Biochemist: The target is a Ner winged helix-turn-helix DNA-binding domain-containing protein from Rhodobacterales, possibly just one domain of it: MLDQNRHKEIKRRLRECGTSITQIARDIGKDQSTVTIVSQGHRKSDPIQRAIAERLGTTAEALFPERYKEENG

The starting design is a 77-residue minibinder: MSEEEKKYLKAEDIAMDDFNDLLGKYYFIVLSLSDKEREKFLKKIFNDARKDVKKNYPEYEERLSKLMLKSIHNMFN

Co-folded model of the target and the binder:
Amino acid sequence: MLDQNRHKEIKRRLRECGTSITQIARDIGKDQSTVTIVSQGHRKSDPIQRAIAERLGTTAEALFPERYKEENG
Amino acid sequence: MSEEEKKYLKAEDIAMDDFNDLLGKYYFIVLSLSDKEREKFLKKIFNDARKDVKKNYPEYEERLSKLMLKSIHNMFN
């Protein structure tokens, strides 16, 4: 599954930047599992996708291109 | 931040990373099951993961088990 590889890369990159999915969840007031499932590509959340992308020095569109192409809510 | 809190956060990150990866692999299977079969399937996954946590992080077993149940709820409800 392509989203699994992206999710693993997201986690690796966050660690290199000195943060983690856990720290992002605390920073934005969301449950860790919610941030994880968005990172895995199973759920959409504009605030969470932006928060992840900002930590990685990229844009949400670049990181999650298929999700921003077919927006539904 | 205390050394105890740092130690817990590291254990949480590792354990929940593994657990949430496992849930993600079964995501579409779980969505295809009836409510009754879904609960049965997820309980088995949870019990297996709880055994690993009890072995690797016995001091955090209760706390991590609560997070794992919350993860299941957040992903599938």
């Amino acid at each position: 599954m392509l989203d699994q590889n992206r999710h693993k890369e997201i986690k690796r990159r966050l660690r290199e930047c000195g943060t983690s999915i856990t720290q992002i969840a605390r920073d934005i007031g969301k449950d860790q599992s919610t941030v994880t499932i968005v990172s895995q590509g199973h759920r959409k959340s504009d605030p969470i996708q932006r928060a992840i992308a900002e930590r990685l020095g990229t844009t949400a569109e670049a990181l999650f291109p298929e999700r921003y192409k077919e927006e539904n809510g | 931040m205390s050394e105890e809190e740092k130690k817990y956060l590291k254990a949480e990150d590792i354990a929940m990373d593994d657990f949430n990866d496992l849930l993600g692999k079964y995501y579409f299977i779980v969505l295809s099951l009836s409510d009754k079969e879904r609960e049965k399937f997820l309980k088995k996954i949870f019990n297996d993961a709880r055994k690993d946590v009890k072995k690797n992080y016995p001091e955090y077993e209760e706390r991590l088990s609560k997070l794992m149940l919350k993860s299941i709820h957040n992903m599938f409800n």

How does it sit?

Structural biologist: All structures and binding outcomes here are computed, not measured. The binder's first helix does most of the work. Its D17 and D21 form salt bridges with target K11, its M16 and N20 rest against target Q32 and T36, and its Y27 and F28 lie against target H42. From the third helix, K70, N74 and M75 reach target D31, S33, I37 and R43. Each candidate is compared with the working design, the best so far.

Biochemist: What does F28L do in the first helix?

Structural biologist: It is computed to be favorable and enters the working design. Leucine keeps phenylalanine's contact with target H42. Binder Y27 gains a hydrogen bond to target R43, while binder N74 loses its bonds to target S33 and R43. The smaller side chain may let this end settle differently.

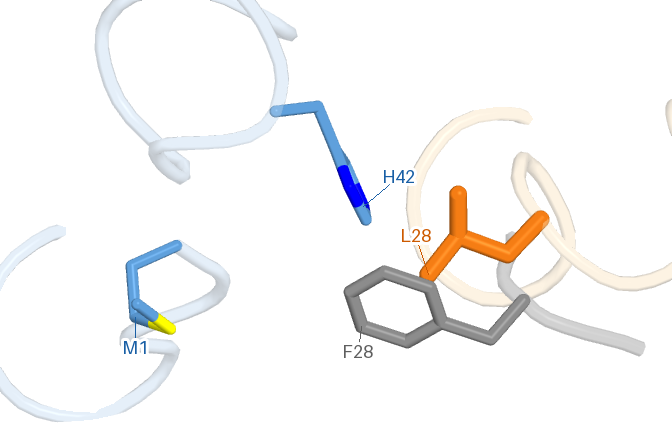
F28L with target M1 and H42; in the close-ups the old side chain is gray, the new one orange and the target's residues blue. Dashes in these pictures mark polar contacts in a single prediction; a bond that most other predictions lack is treated as absent in the text.

Biochemist: And G24Q, a turn earlier?

Structural biologist: That is predicted to be damaging. Glutamine reaches target Q4, T36 and Q40, but glycine's backbone hydrogen bond to target H42 goes, as does the bond from binder Y27 to target R43. Having no side chain probably lets the helix approach closely here.

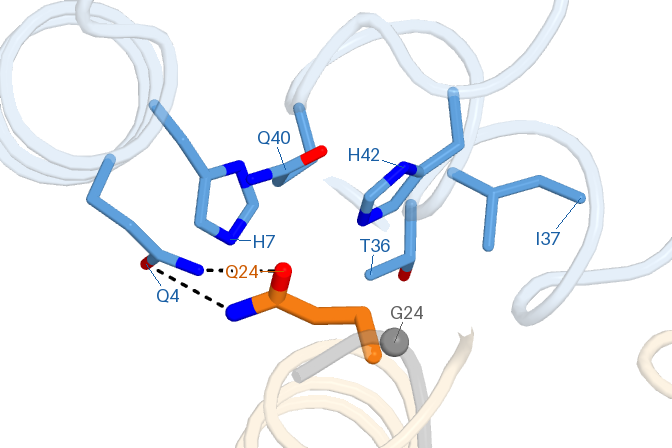
G24Q with target Q4, T36, Q40 and H42.

Biochemist: What about M75Y in the third helix?

Structural biologist: The prediction is that it is tolerated, without gain, so methionine stays. Tyrosine keeps the contact with target I37 and trades the one with S33 for a hydrogen bond to Q40. Binder Y27 loses its hold on target I37 and R43, so gains and losses may cancel.

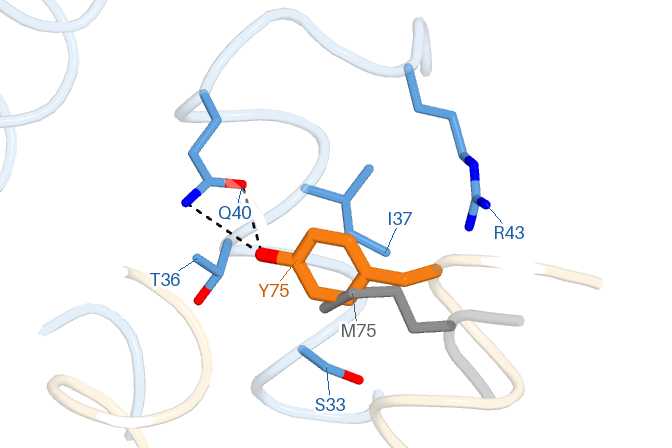
M75Y with target S33, I37 and Q40.

Biochemist: How does L9Q fare, early in the first helix?

Structural biologist: It is computed to be strongly favorable and is carried forward. Leucine only grazes target R26, whereas glutamine lies against it, and a polar tip plausibly suits that charged neighbor. Binder E12 also gains contact with target T22, and binder D13 hydrogen-bonds to target S20. Binder D17 exchanges its salt bridge with target K11 for a bond to the backbone of target I21. The benefit may come from this whole stretch reseating.

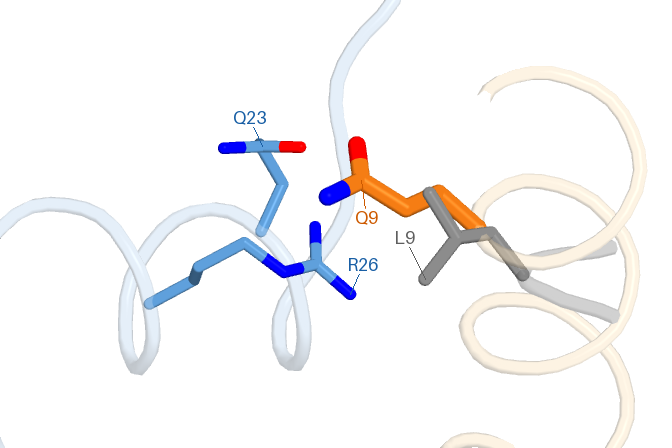
L9Q with target Q23 and R26.

Biochemist: What if that position carries a charge, with Q9E?

Structural biologist: This candidate is predicted to be tolerated but no better, and glutamine remains. Glutamate keeps the contact with target R26 and adds a salt bridge. Binder E12 and D13 already pair with that arginine, so another acid may have little to offer.

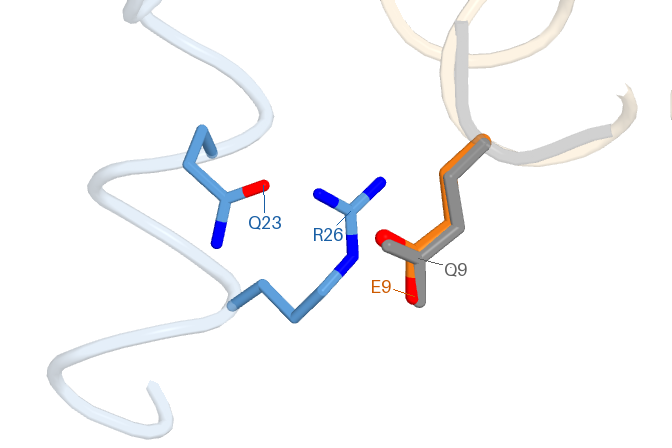
Q9E with target Q23 and R26.

Biochemist: And D21L, in the middle of the helix?

Structural biologist: It is computed to be highly unfavorable. Aspartate hydrogen-bonds to target H7 and forms a salt bridge with target K11. Leucine touches both, and T36 and Q40 as well, but can make neither polar bond. Greasy contact seems a poor replacement for matching these partners.

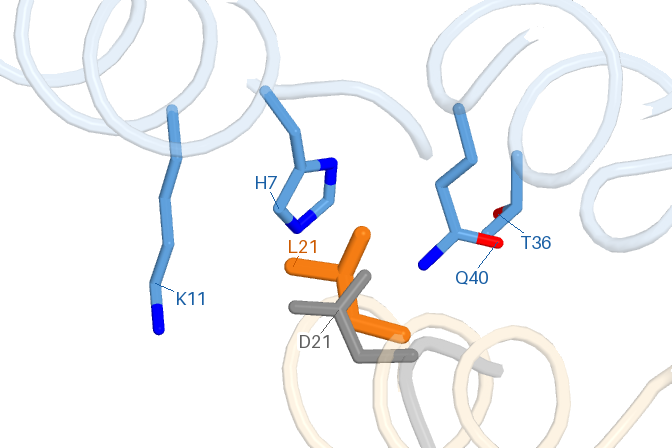
D21L with target H7, K11, T36 and Q40.

Biochemist: D18E keeps the charge and adds a carbon. What happens?

Structural biologist: The substitution is predicted to be severely damaging. Neither residue has a lasting contact with the target, so the cause is unclear. Elsewhere, binder E12, D13 and D17 lose hydrogen bonds to target Q32, S20 and I21, respectively, and D17 returns to target K11. That suggests an indirect shift in seating.

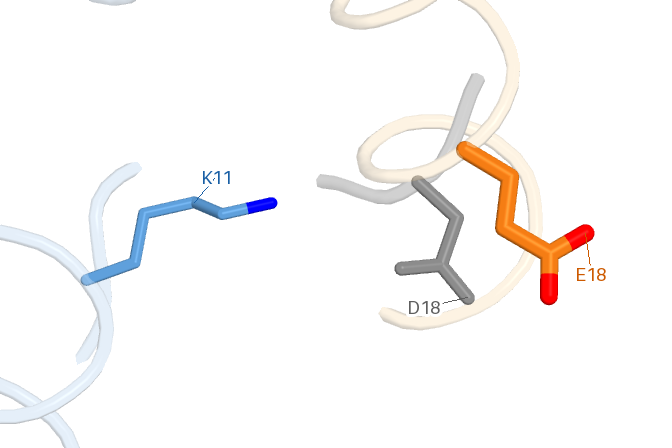
D18E with target K11.

Biochemist: What does Q9W give?

Structural biologist: A result computed to be very unfavorable. Tryptophan still lies against target R26, but binder E12 and M16 both lose target Q32, and binder D17 leaves the backbone of target I21 for K11. The bulky double ring may nudge the helix out of place.

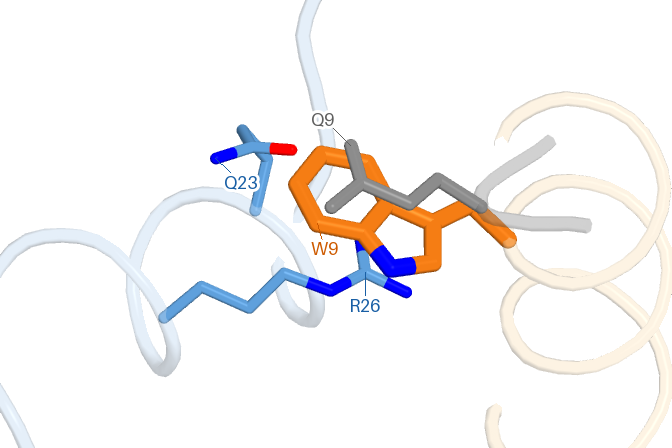
Q9W with target Q23 and R26.

Biochemist: And D17N, from acid to amide?

Structural biologist: That is predicted to be very damaging. Aspartate hydrogen-bonds to the backbone of target I21 and T22, and to the T22 side chain. Asparagine merely brushes target K11 and T22. These residues begin a target helix, where exposed backbone NH groups typically welcome a negative charge, which may explain why similar shape is not enough.

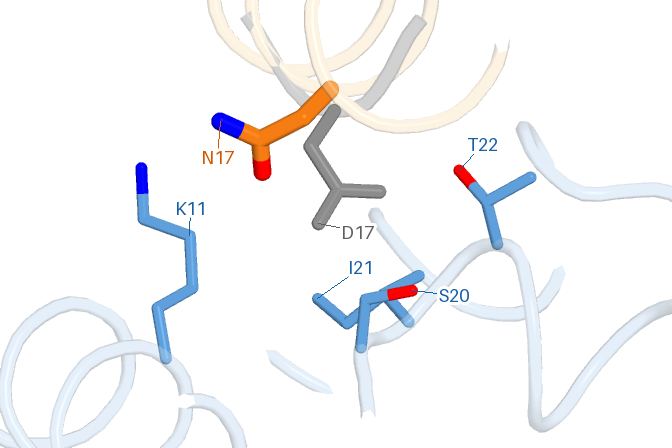
D17N with target K11, S20, I21 and T22.

Biochemist: What about S71T in the third helix?

Structural biologist: It is computed to be markedly unfavorable. Serine and threonine both only skim target Q32 and S33, so the local contacts don't explain it. As with D18E, binder E12, D13 and D17 lose hydrogen bonds and D17 swings back to target K11. The added methyl might disturb how the helices sit.

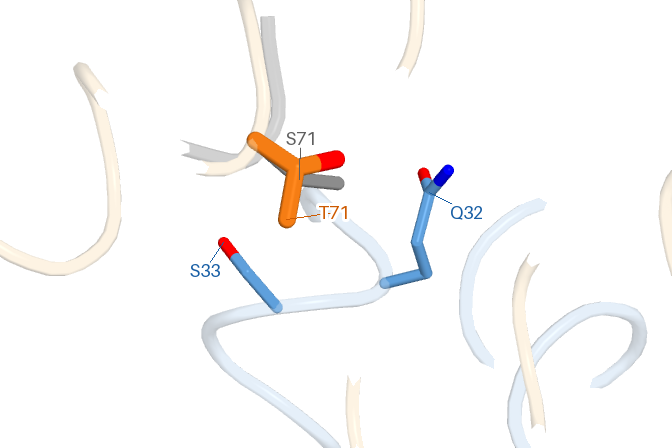
S71T with target Q32 and S33.

Biochemist: How does D13Q turn out in the first helix?

Structural biologist: Predictions make it strongly damaging. Glutamine retains aspartate's contacts with target S20 and T22 but lacks the salt bridge to R26. Binder D17 also loses its bonds to the backbone of target I21 and T22. The longer side chain may dislodge that neighbor, a helical turn away.

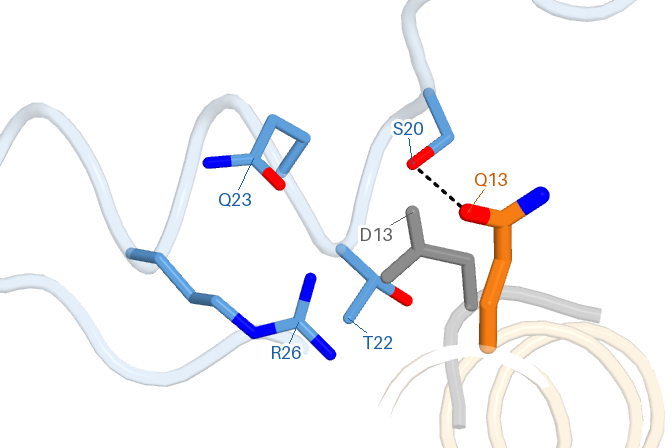
D13Q with target S20, T22, Q23 and R26.

Biochemist: And next door, E12F?

Structural biologist: It is computed to be sharply unfavorable. Phenylalanine still touches target T22, but cannot reproduce glutamate's salt bridge with R26 or its hydrogen bond to Q32. Binder M16 also loses target Q32. A new salt bridge from binder K70 to target D31 evidently does not compensate.

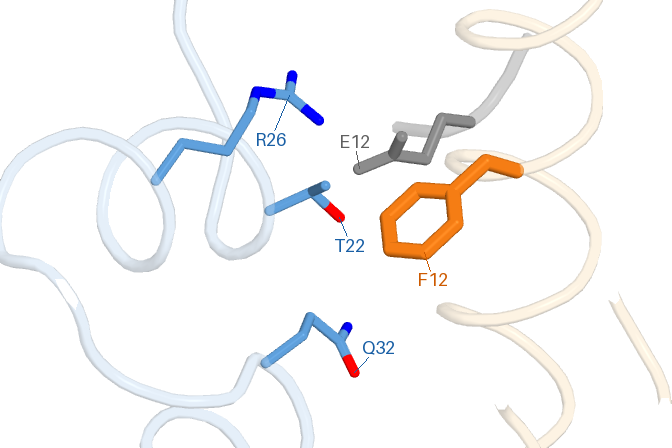
E12F with target T22, R26 and Q32.

Biochemist: What does proline do, in D13P?

Structural biologist: The substitution is predicted to be damaging, though less so than D13Q. Proline keeps contact with target T22 but gives up the hydrogen bond to S20 and the salt bridge to R26. It offers no polar bonds in their place and may also strain the helix.

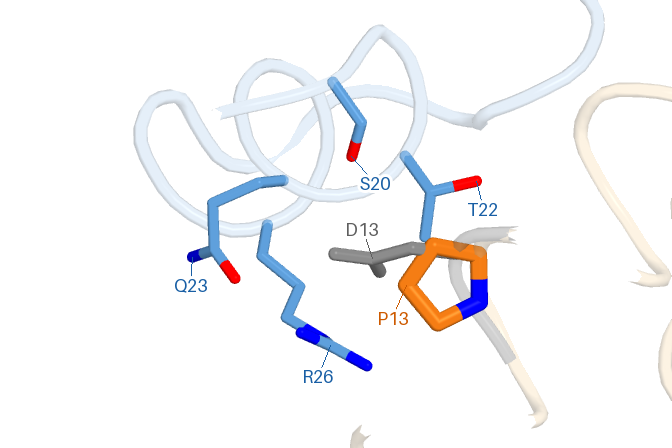
D13P with target S20, T22, Q23 and R26.

Biochemist: What about M16W?

Structural biologist: This one is computed to be highly unfavorable. Methionine rests against target Q32, but with tryptophan the binder cannot be placed reliably, so there are no new contacts to interpret. Perhaps the space suits a flexible chain and cannot take a rigid ring.

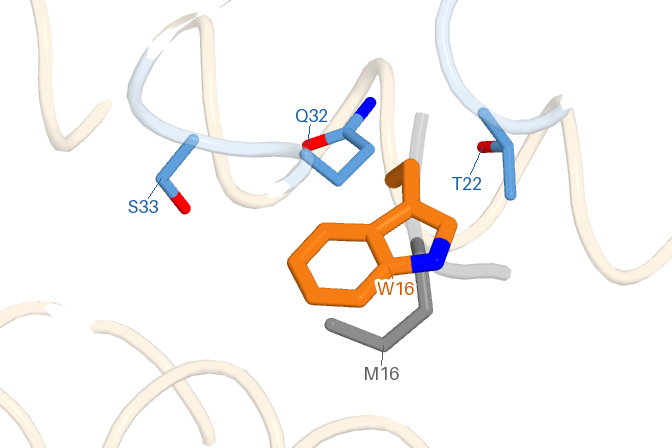
M16W with target T22, Q32 and S33.

Biochemist: And N20K, a turn further along?

Structural biologist: It is predicted to be severely damaging. Asparagine nestles against target S33 and T36, while lysine leaves the arrangement of the complex uncertain. A long, positive side chain may fit poorly in the middle of the interface, though that is only an inference.

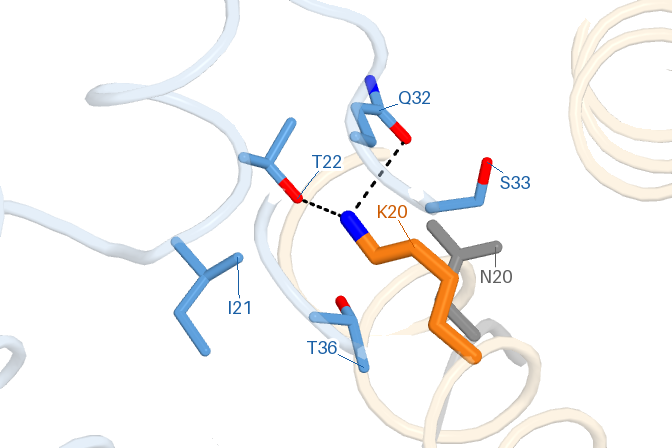
N20K with target T22, Q32, S33 and T36.

Biochemist: How does a small hydroxyl side chain fare, with D17S?

Structural biologist: It is computed to be very unfavorable. Serine loses the bonds to target I21 and T22 and hardly reaches K11. Further along, binder L28 loses target H42. With both serine and asparagine falling short, the carboxylate appears to be what this position needs.

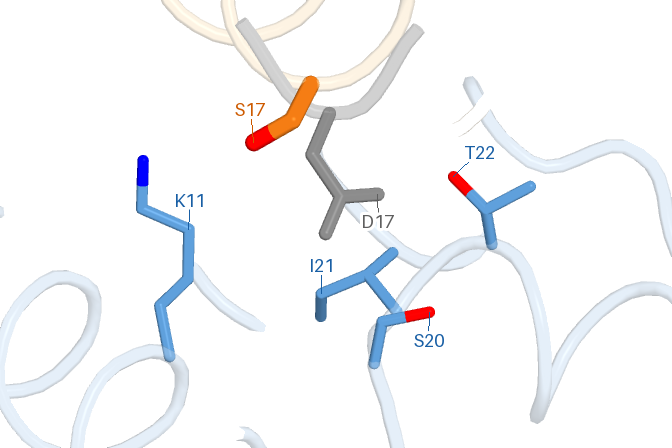
D17S with target K11, S20, I21 and T22.

Biochemist: What is the outcome for D13N?

Structural biologist: It is predicted to be advantageous and joins the working design. Asparagine gives up target S20 and the salt bridge, but hydrogen-bonds to target Q23 and R26 while staying against T22. Binder D17 loses target I21 yet keeps its bonds to the T22 backbone and side chain. Taken with glutamine and proline, this suggests that position 13 needs a short, polar side chain more than a charge.

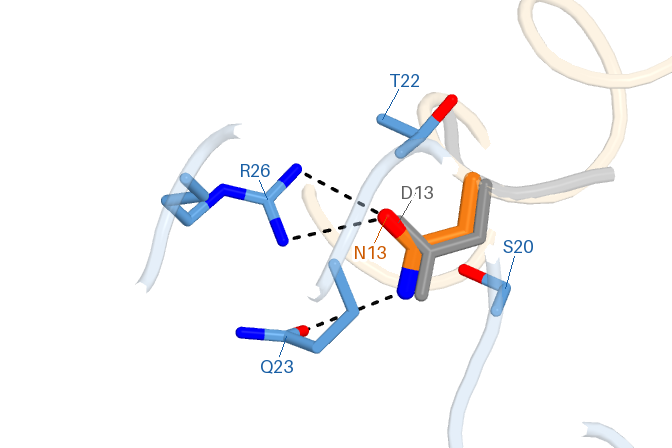
D13N with target S20, T22, Q23 and R26.

Biochemist: On that background, what does Q9Y do?

Structural biologist: It is predicted to be tolerated, with no real change, so glutamine is kept. Tyrosine lies against target R26 just as glutamine does. The position seems to accept several side chains with polar tips, even an aromatic one, whereas leucine and the larger tryptophan fare poorly.

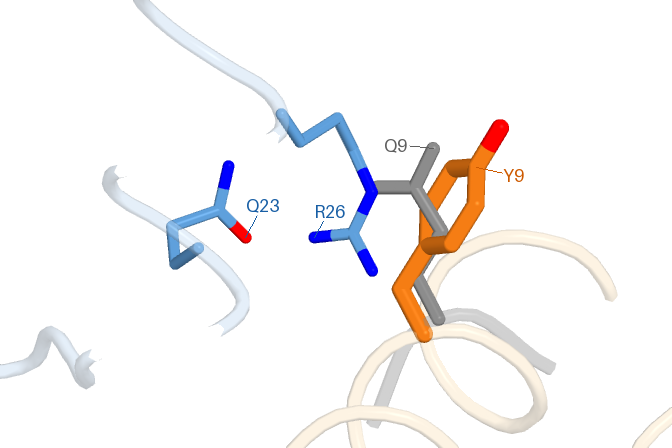
Q9Y with target Q23 and R26.

Biochemist: And L67A in the third helix?

Structural biologist: That is computed to be neutral and is not adopted. Leucine makes only a glancing contact with target Q32, and alanine makes no persistent one, so there is probably little to lose.

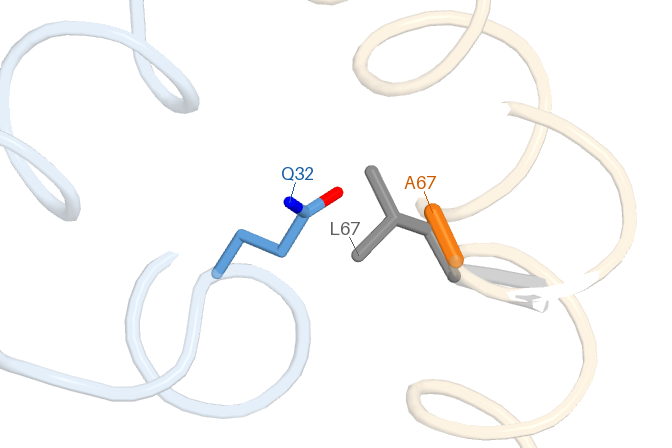
L67A with target Q32.

Biochemist: Which design comes out best overall?

Structural biologist: The one carrying L9Q+D13N+F28L, with a confidently modelled interface and predicted binding far better than the start. Its sequence is: MSEEEKKYQKAENIAMDDFNDLLGKYYLIVLSLSDKEREKFLKKIFNDARKDVKKNYPEYEERLSKLMLKSIHNMFN

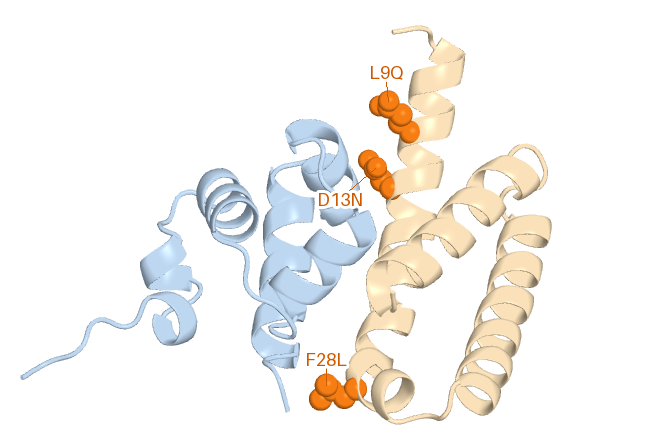
The whole final complex, with the target pale blue, the binder pale orange and the side chains that differ from the start as orange spheres.

Biochemist: So what does this target want from a binder?

Structural biologist: The predictions favor a closely seated first helix with well-matched polar groups. On the binder, that means a polar-tipped residue at 9, glutamate at 12 and asparagine at 13, gathered around target T22, Q23 and R26. It means aspartate at 17 for target T22, and another at 21 for target H7 and K11. Binder M16 and N20 fit against target Q32, S33 and T36, while binder G24, Y27 and L28 meet target H42. The third helix adds N74 against target D31, and methionine or tyrosine at 75 against target I37.

The predictions argue against removing the acids at binder positions 12, 17 and 21, and against tryptophan at 9 or 16, lysine at 20, glutamine at 13 or 24, and proline at 13. Even conservative substitutions at 18 and 71, which have little or no target contact, are computed to be costly.